Researcher: The target is the CRISPR-associated endoribonuclease Cas2 from Thermus: MAKRLYAVAYDIPDDTRRIKLANLLKSYGERVQLSVFECYLDEKLLEDLRARARRLLDLGQDALRIYPVAGRVEVLGVGPLPSPRELAVV

The starting nanobody, numbered sequentially, is: QVQLQESGGGLVQPGGSLRLSCAASGDVSNIFAVGWYRQSPGKQRELVATIFSGGDTDHVYSVKGRFTISRENAKNAWYLQMNSLKPEDTGVYYCHAMDDDVDESWGQGTQVTVSS

Structure prediction before any mutation:
């Protein structure tokens, strides 16, 4: 399945949950800003990320937004440009 | 807790191959993702490849087609097969595991040196 770039942004007041969500997201993508990750995901990995995030979040206090990125990412200032990850060709 | 031990590093000539192994012990049943990271001299540690418990893999572009991450369930072991090695692949390679509770574990690293 083709992977697509997503921006994953969160606002989590609790320090422990925030650190755990950030650590979770490191498996799926790259931290590009304090509370923003860029993740290349196909449908299966997106569902897996969603399910694991749901188990961590307190849905009454936490916010997580997942935005599909349809075009180029423009970077002003410091920070990486998106770097695609691809499945291995054996 | 999960303990990780890497092996298989060494000195190899450009164009050569190495196979890194990562053996896990302890509470391994809940690991959902294993990754290989490398730290080249003078650079920050970077992700090289990831394998998820569902079988999906991901490799960074610079190693695509040359490196393959794989898993052997019966041995609680993960491998990074590195082919067509280049001097820029030189570095310390670390195994990393993430479990369902989002607790991470790191190995101590294995040195890979690609030099004539």
């Amino acid at each position: 399945m083709a992977k697509r770039l997503y921006a994953v942004a969160y606002d989590i007041p609790d320090d422990t949950r925030r650190i755990k969500l950030a650590n979770l997201l490191k498996s799926y993508g790259e931290r590009v800003q304090l509370s923003v990750f860029e993740c290349y995901l196909d449908e299966k990995l997106l569902e897996d990320l969603r399910a694991r995030a749901r188990r961590l979040l307190d849905l009454g206090q936490d916010a997580l937004r997942i935005y599909p990125v349809a075009g180029r990412v423009e970077v002003l200032g410091v920070g990486p440009l998106p770097s695609p990850r691809e499945l291995a060709v054996v | 807790q999960v303990q990780l031990q890497e092996s298989g590093g060494g000195l190899v000539q450009p164009g050569g191959s190495l196979r890194l192994s990562c053996a896990a012990s302890g509470d391994v049943s809940n690991i959902f993702a294993v990754g290989w990271y490398r730290q080249s001299p003078g650079k920050q540690r970077e992700l090289v490849a990831t394998i998820f418990s569902g079988g999906d893999t991901d490799h960074v572009y610079s190693v695509k087609g040359r490196f393959t991450i794989s898993r052997e369930n019966a041995k609680n072991a993960w491998y990074l097969q590195m082919n067509s090695l280049k001097p820029e692949d030189t570095g310390v390679y670390y195994c990393h595991a993430m479990d369902d509770d989002v607790d991470e574990s790191w190995g101590q690293g294995t040195q890979v040196t690609v030099s004539s």

Modeller: All structures and binding outcomes here are computed rather than measured.

Researcher: What's the verdict on changing the binder's serine 53 to arginine?

Modeller: Neutral, with predicted binding about the same. In CDR2, serine only grazes the target's Arg52, and arginine brings a like charge near it without gaining a partner. Serine stays.

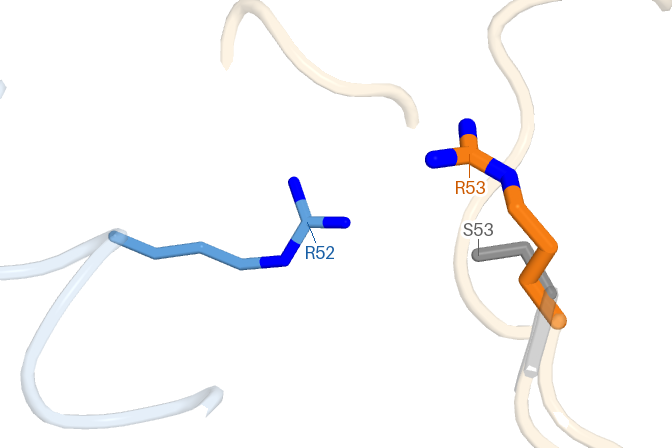
Serine 53 to arginine beside target Arg52, with the old side chain gray, the new orange and target residues blue. In every panel, a dashed line is a polar contact in that particular model; only those that persist from model to model count as bonds in the text.

Researcher: Does histidine 59 to asparagine, with aspartate 100 to tyrosine, weaken or strengthen the grip?

Modeller: It greatly weakens the predicted grip. His59 in CDR2 makes a backbone hydrogen bond with target Glu86, and Asp100 in CDR3 forms a salt bridge with target Arg52. Tyrosine lacks that charge, but the design has no reliable pose to show what matters.

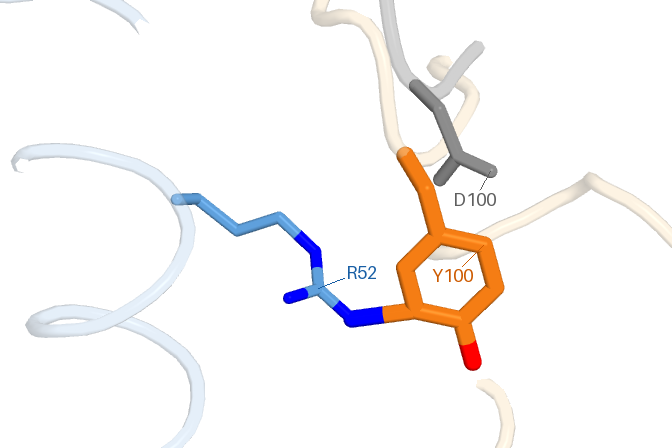
Aspartate 100 to tyrosine beside target Arg52.

Researcher: Does binding rise after alanine 33 to leucine and phenylalanine 52 to proline?

Modeller: No, predicted binding falls sharply, and placement becomes uncertain. Ala33 in CDR1 brushes target Ser27, while Phe52 in CDR2 rests against target Ser27, Tyr28 and Leu45. Leucine may crowd the site, or proline may sacrifice that packing.

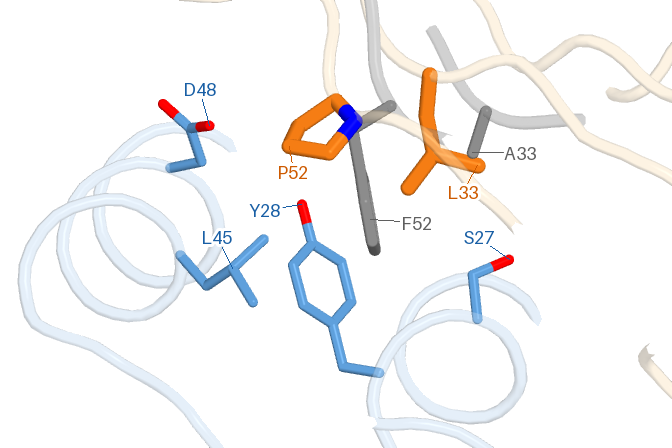
Phenylalanine 52 to proline and alanine 33 to leucine, with target Ser27, Tyr28 and Leu45.

Researcher: What's the effect of aspartate 100 to arginine with aspartate 101 to tyrosine?

Modeller: Strongly negative in the prediction, with no dependable pose. Asp101's backbone originally bonds to target Lys20. Reversing the charge at binder position 100 plausibly turns attraction to target Arg52 into repulsion, though either substitution could contribute.

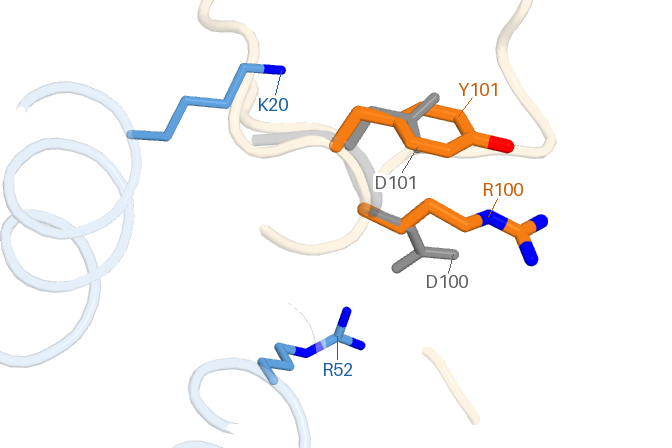
Aspartate 100 to arginine and aspartate 101 to tyrosine, laid onto the earlier pose, with target Lys20 and Arg52.

Researcher: What's the verdict on aspartate 103 to methionine?

Modeller: Neutral, as modelled binding hardly changes. This CDR3 residue loses its salt bridge with target Lys20 and finds no lasting contact, so the bridge seems dispensable. The starting nanobody remains the best design so far.

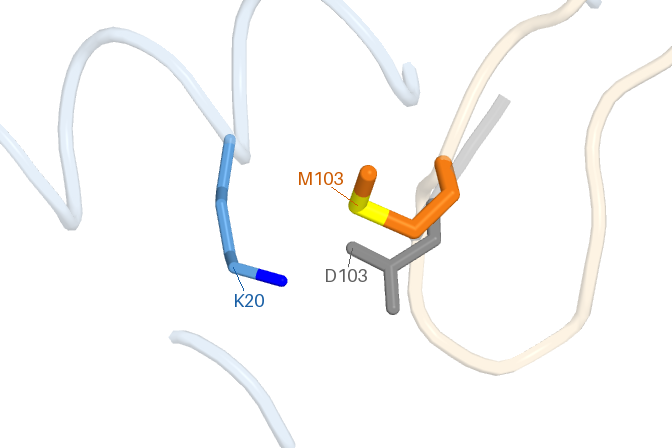
Aspartate 103 to methionine beside target Lys20.

Researcher: Does phenylalanine 32 to tyrosine, with aspartate 100 to serine, loosen or tighten the grip?

Modeller: It is predicted to loosen it greatly. Phe32 in CDR1 lies against target Leu24, Ser27, Tyr28 and Arg52. A hydroxyl may suit that partly hydrophobic patch poorly, and serine gives up Asp100's salt bridge, but the new pose is too uncertain to tell.

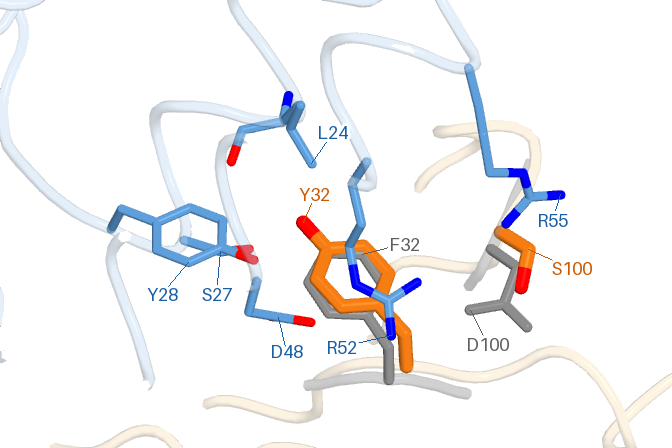
Phenylalanine 32 to tyrosine and aspartate 100 to serine, with target Leu24, Tyr28 and Arg52.

Researcher: Does binding rise with phenylalanine 32 to leucine and aspartate 103 to histidine?

Modeller: No, computed binding drops steeply, without a trustworthy pose. Since methionine is tolerated at binder position 103, I suspect the loss of Phe32's broad ring, although histidine could also interfere.

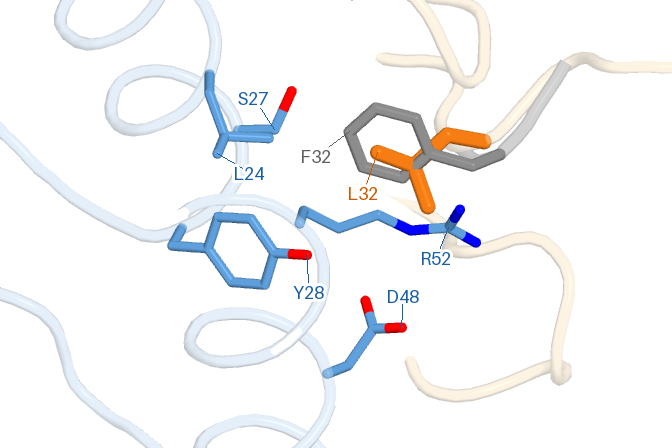
Phenylalanine 32 to leucine, with target Leu24, Tyr28 and Arg52.

Researcher: What's the verdict on aspartate 58 to asparagine?

Modeller: Favourable: predicted binding improves, making this the best design so far. In CDR2, aspartate forms salt bridges with target Lys3 and Arg85. Asparagine instead hydrogen-bonds to target Lys3 and the backbone of Tyr40, probably helped by an amide that both donates and accepts.

The pose also shifts. Framework Tyr37 bonds to target Lys26's backbone and framework Leu47 meets target Gly29, although binder Gly54 loses its bond to target Lys44 and binder Glu46 nears the target's like-charged Glu30.

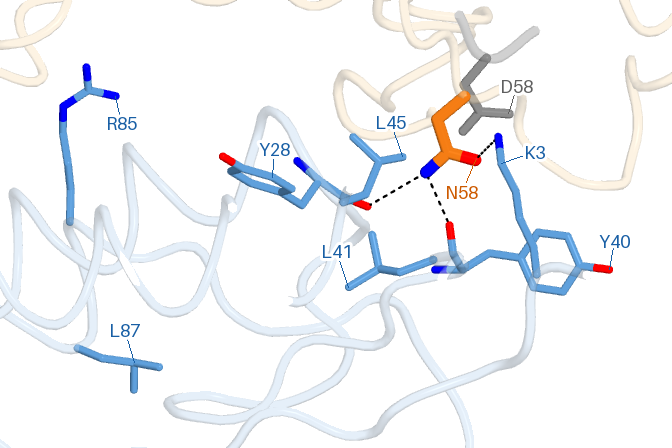
Aspartate 58 to asparagine, with target Lys3, Tyr40 and Arg85.

Researcher: Does adding methionine 98 to asparagine and valine 102 to threonine weaken or strengthen the grip?

Modeller: It greatly strengthens the predicted grip, and both CDR3 substitutions join Asn58 in the best design so far. Methionine simply leans on target Asn23, whereas asparagine hydrogen-bonds to that residue's backbone and to target Ser27, apparently suiting this polar part of the helix.

Threonine keeps valine's packing against target Lys20 and Leu24, loses Leu56, and bonds to Asn23 through its own backbone. Binder Tyr37 also gains a bond to target Gly29's backbone, and binder His96 meets target Lys26. This design alone cannot divide the credit.

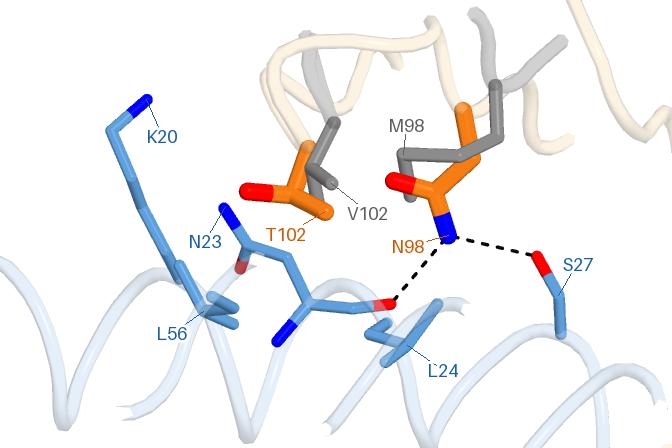
Valine 102 to threonine and methionine 98 to asparagine, with target Lys20, Asn23, Leu24 and Ser27.

Researcher: What's the effect of phenylalanine 52 to valine with asparagine 98 to aspartate?

Modeller: Very negative for predicted binding, and no clear pose emerges. Valine probably covers less of target Tyr28 and Leu45, while aspartate lacks the amide that can donate to target Asn23's backbone.

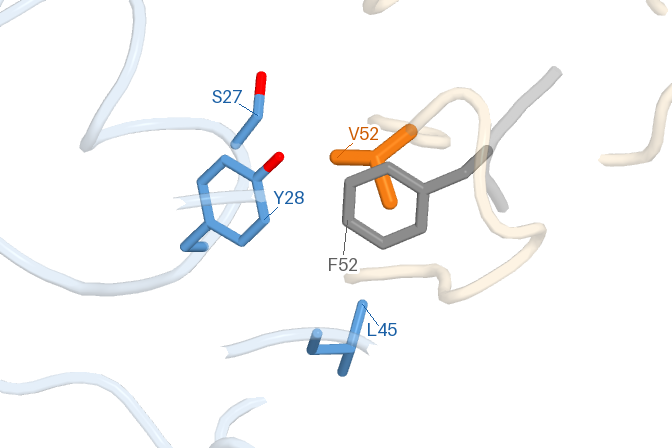
Phenylalanine 52 to valine, with target Ser27, Tyr28 and Leu45.

Researcher: Does binding rise after threonine 57 to aspartate and threonine 102 to arginine?

Modeller: No, it is predicted to fall a long way. Position 57 in CDR2 trades a glancing contact with target Leu45 for a backbone bond to target Lys3. Arg102 leaves target Leu24, reaches target Arg52 and approaches target Arg55. Repulsion and lost hydrophobic packing may outweigh the new bonds, though Asp57 could share the blame.

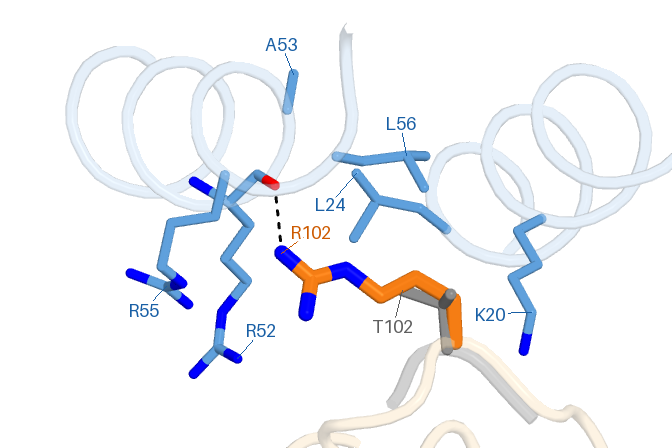
Threonine 102 to arginine, with target Lys20, Leu24, Arg52 and Arg55.

Researcher: What's the verdict on threonine 50 to proline?

Modeller: Unfavourable, with weaker predicted binding. This CDR2 threonine sits against target Ser27 and hydrogen-bonds to its backbone. Proline scarcely reaches it and cannot donate a hydrogen bond, which probably explains the loss.

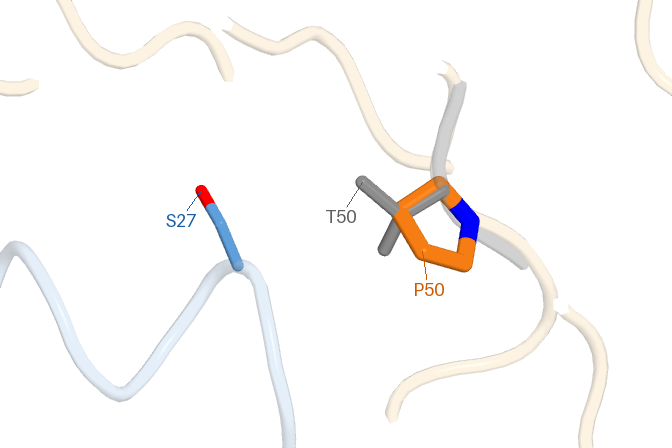
Threonine 50 to proline beside target Ser27.

Researcher: Does glutamate 104 to proline weaken or strengthen the grip?

Modeller: It weakens the modelled grip. This CDR3 position still touches target Asn23 but loses its packing and salt bridge with target Lys26. Binder Phe32 also parts from target Tyr28, suggesting effects beyond the lost charge.

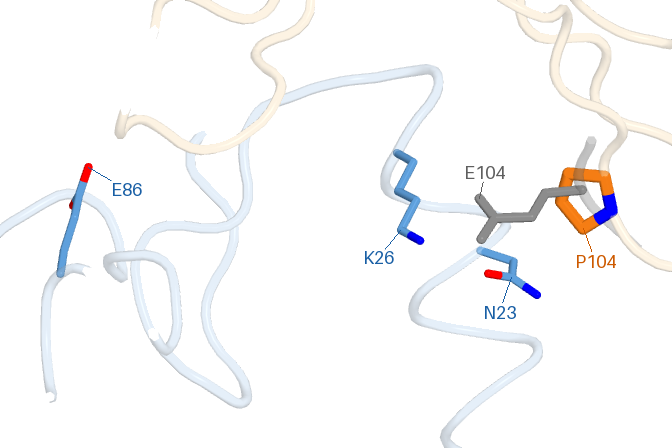
Glutamate 104 to proline, with target Asn23 and Lys26.

Researcher: Does binding rise with phenylalanine 52 to tyrosine and glutamate 104 to tryptophan?

Modeller: No, predicted binding falls sharply. Tyrosine keeps contact with target Tyr28 and Leu45 and bonds to target Ser27's backbone, but binder Thr50 loses its packing there. Tryptophan touches target Asn23 and Lys26 without the salt bridge. Both replacements of Glu104 lose that bridge, suggesting it matters.

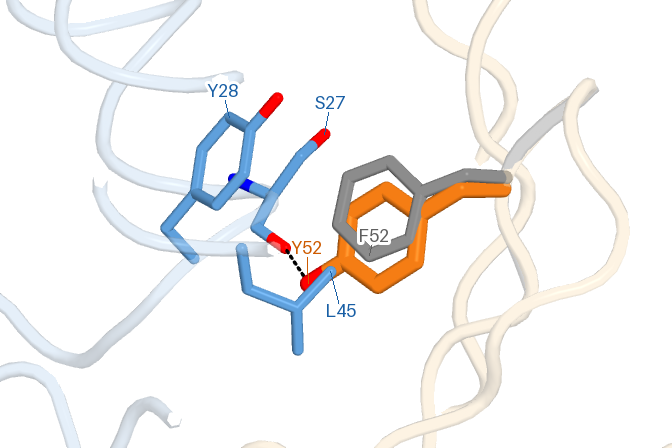
Phenylalanine 52 to tyrosine, with target Ser27, Tyr28 and Leu45.

Researcher: What's the effect of aspartate 100 to asparagine with threonine 102 to leucine?

Modeller: Neutral in the prediction, so neither is kept. Asparagine replaces the salt bridge to target Arg52 with a hydrogen bond, while leucine retains threonine's contacts and adds target Leu56. Both may be harmless, or their effects may cancel.

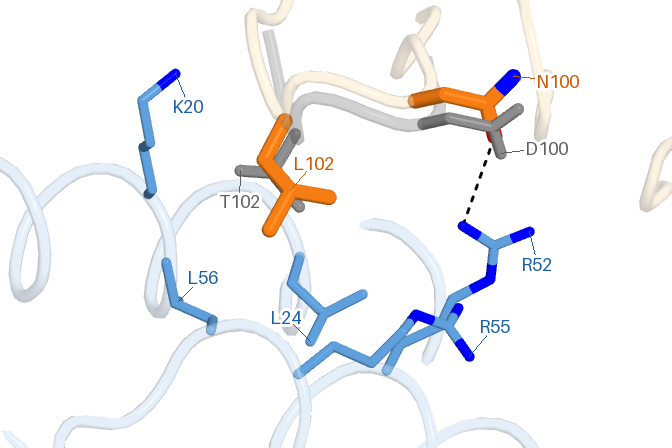
Threonine 102 to leucine and aspartate 100 to asparagine, with target Leu24, Arg52 and Leu56.

Researcher: What's the verdict on phenylalanine 52 to arginine with asparagine 98 to histidine?

Modeller: Unfavourable, with far weaker predicted binding and no credible placement. Arginine would put charge against target Tyr28 and Leu45, and histidine may be too bulky to reproduce Asn98's hydrogen bonds.

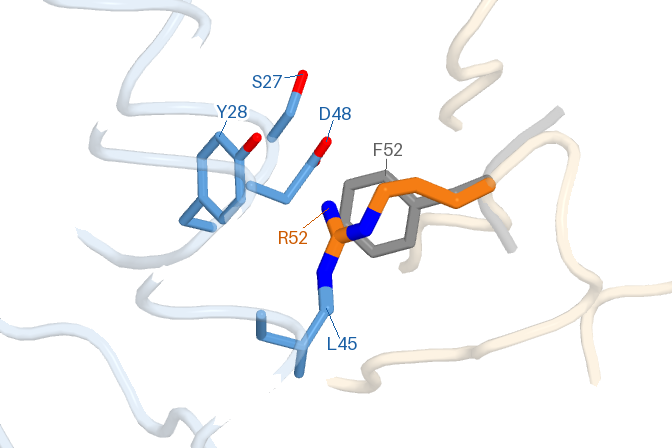
Phenylalanine 52 to arginine, with target Tyr28, Leu45 and Asp48.

Researcher: Does aspartate 56 to tyrosine, with asparagine 58 to aspartate, loosen or tighten the grip?

Modeller: It loosens the predicted grip, and the pose moves. Position 56 in CDR2 still lies against target Lys44 and Leu45 but swaps its Lys44 salt bridge for a hydrogen bond to target Asp42. Asp58 pairs with target Lys3 but loses the bond to target Tyr40's backbone, consistent with the earlier preference for asparagine.

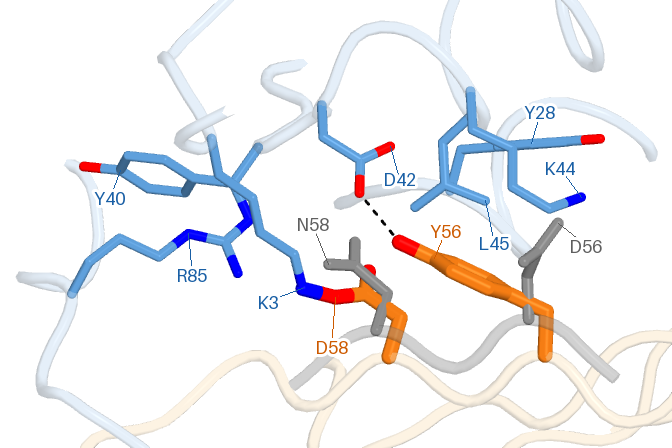
Aspartate 56 to tyrosine and asparagine 58 to aspartate, with target Lys3, Tyr40, Asp42 and Lys44.

Researcher: Does binding rise after threonine 102 to valine?

Modeller: No, predicted binding stays about flat, so threonine remains. The similarly shaped valine keeps the packing against target Lys20 and Leu24 and the backbone bond to target Asn23. This reversal points to Asn98 as the main source of the earlier paired gain.

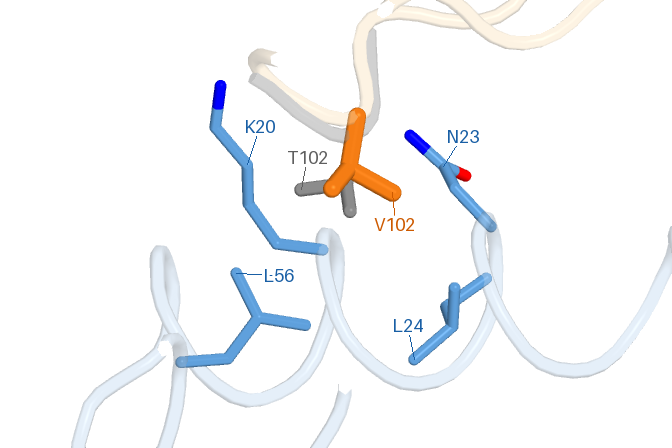
Threonine 102 to valine, with target Lys20, Asn23 and Leu24.

Researcher: Which design is best overall?

Modeller: The one combining aspartate 58 to asparagine, methionine 98 to asparagine and valine 102 to threonine. Its interface is confidently modelled, and it is predicted to bind far better than the start: QVQLQESGGGLVQPGGSLRLSCAASGDVSNIFAVGWYRQSPGKQRELVATIFSGGDTNHVYSVKGRFTISRENAKNAWYLQMNSLKPEDTGVYYCHANDDDTDESWGQGTQVTVSS

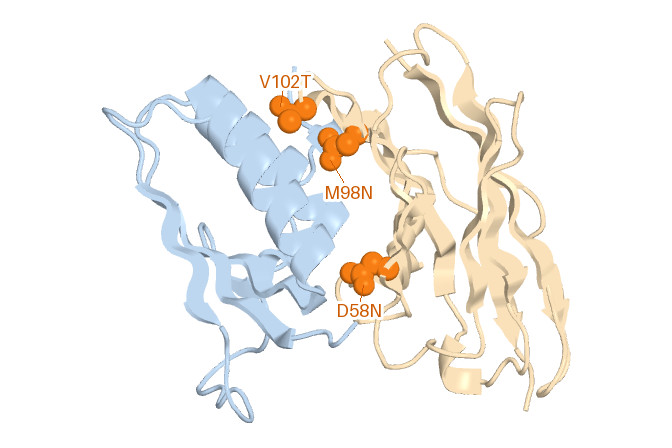
The whole final complex, target pale blue and binder pale orange, with substituted side chains as orange spheres.

Researcher: What does this target want from a binder?

Modeller: The predictions favour neutral amides at binder positions 58 and 98 that hydrogen-bond to the target's backbone. They also favour keeping Thr50 against target Ser27 and Glu104 paired with target Lys26.

Phenylalanines at binder positions 32 and 52 appear to carry the packing around target Leu24, Tyr28 and Leu45. Asp56 seems to suit target Lys44, and aspartate or asparagine at 100 to suit target Arg52, although evidence for these four positions comes from paired substitutions.

Binder position 102 accepts threonine, valine and apparently leucine, and 103 can lose its charge. The predictions argue against proline at 50 or 104 and, less certainly, against replacing either phenylalanine or putting arginine at 100 or 102, near the target's own arginines.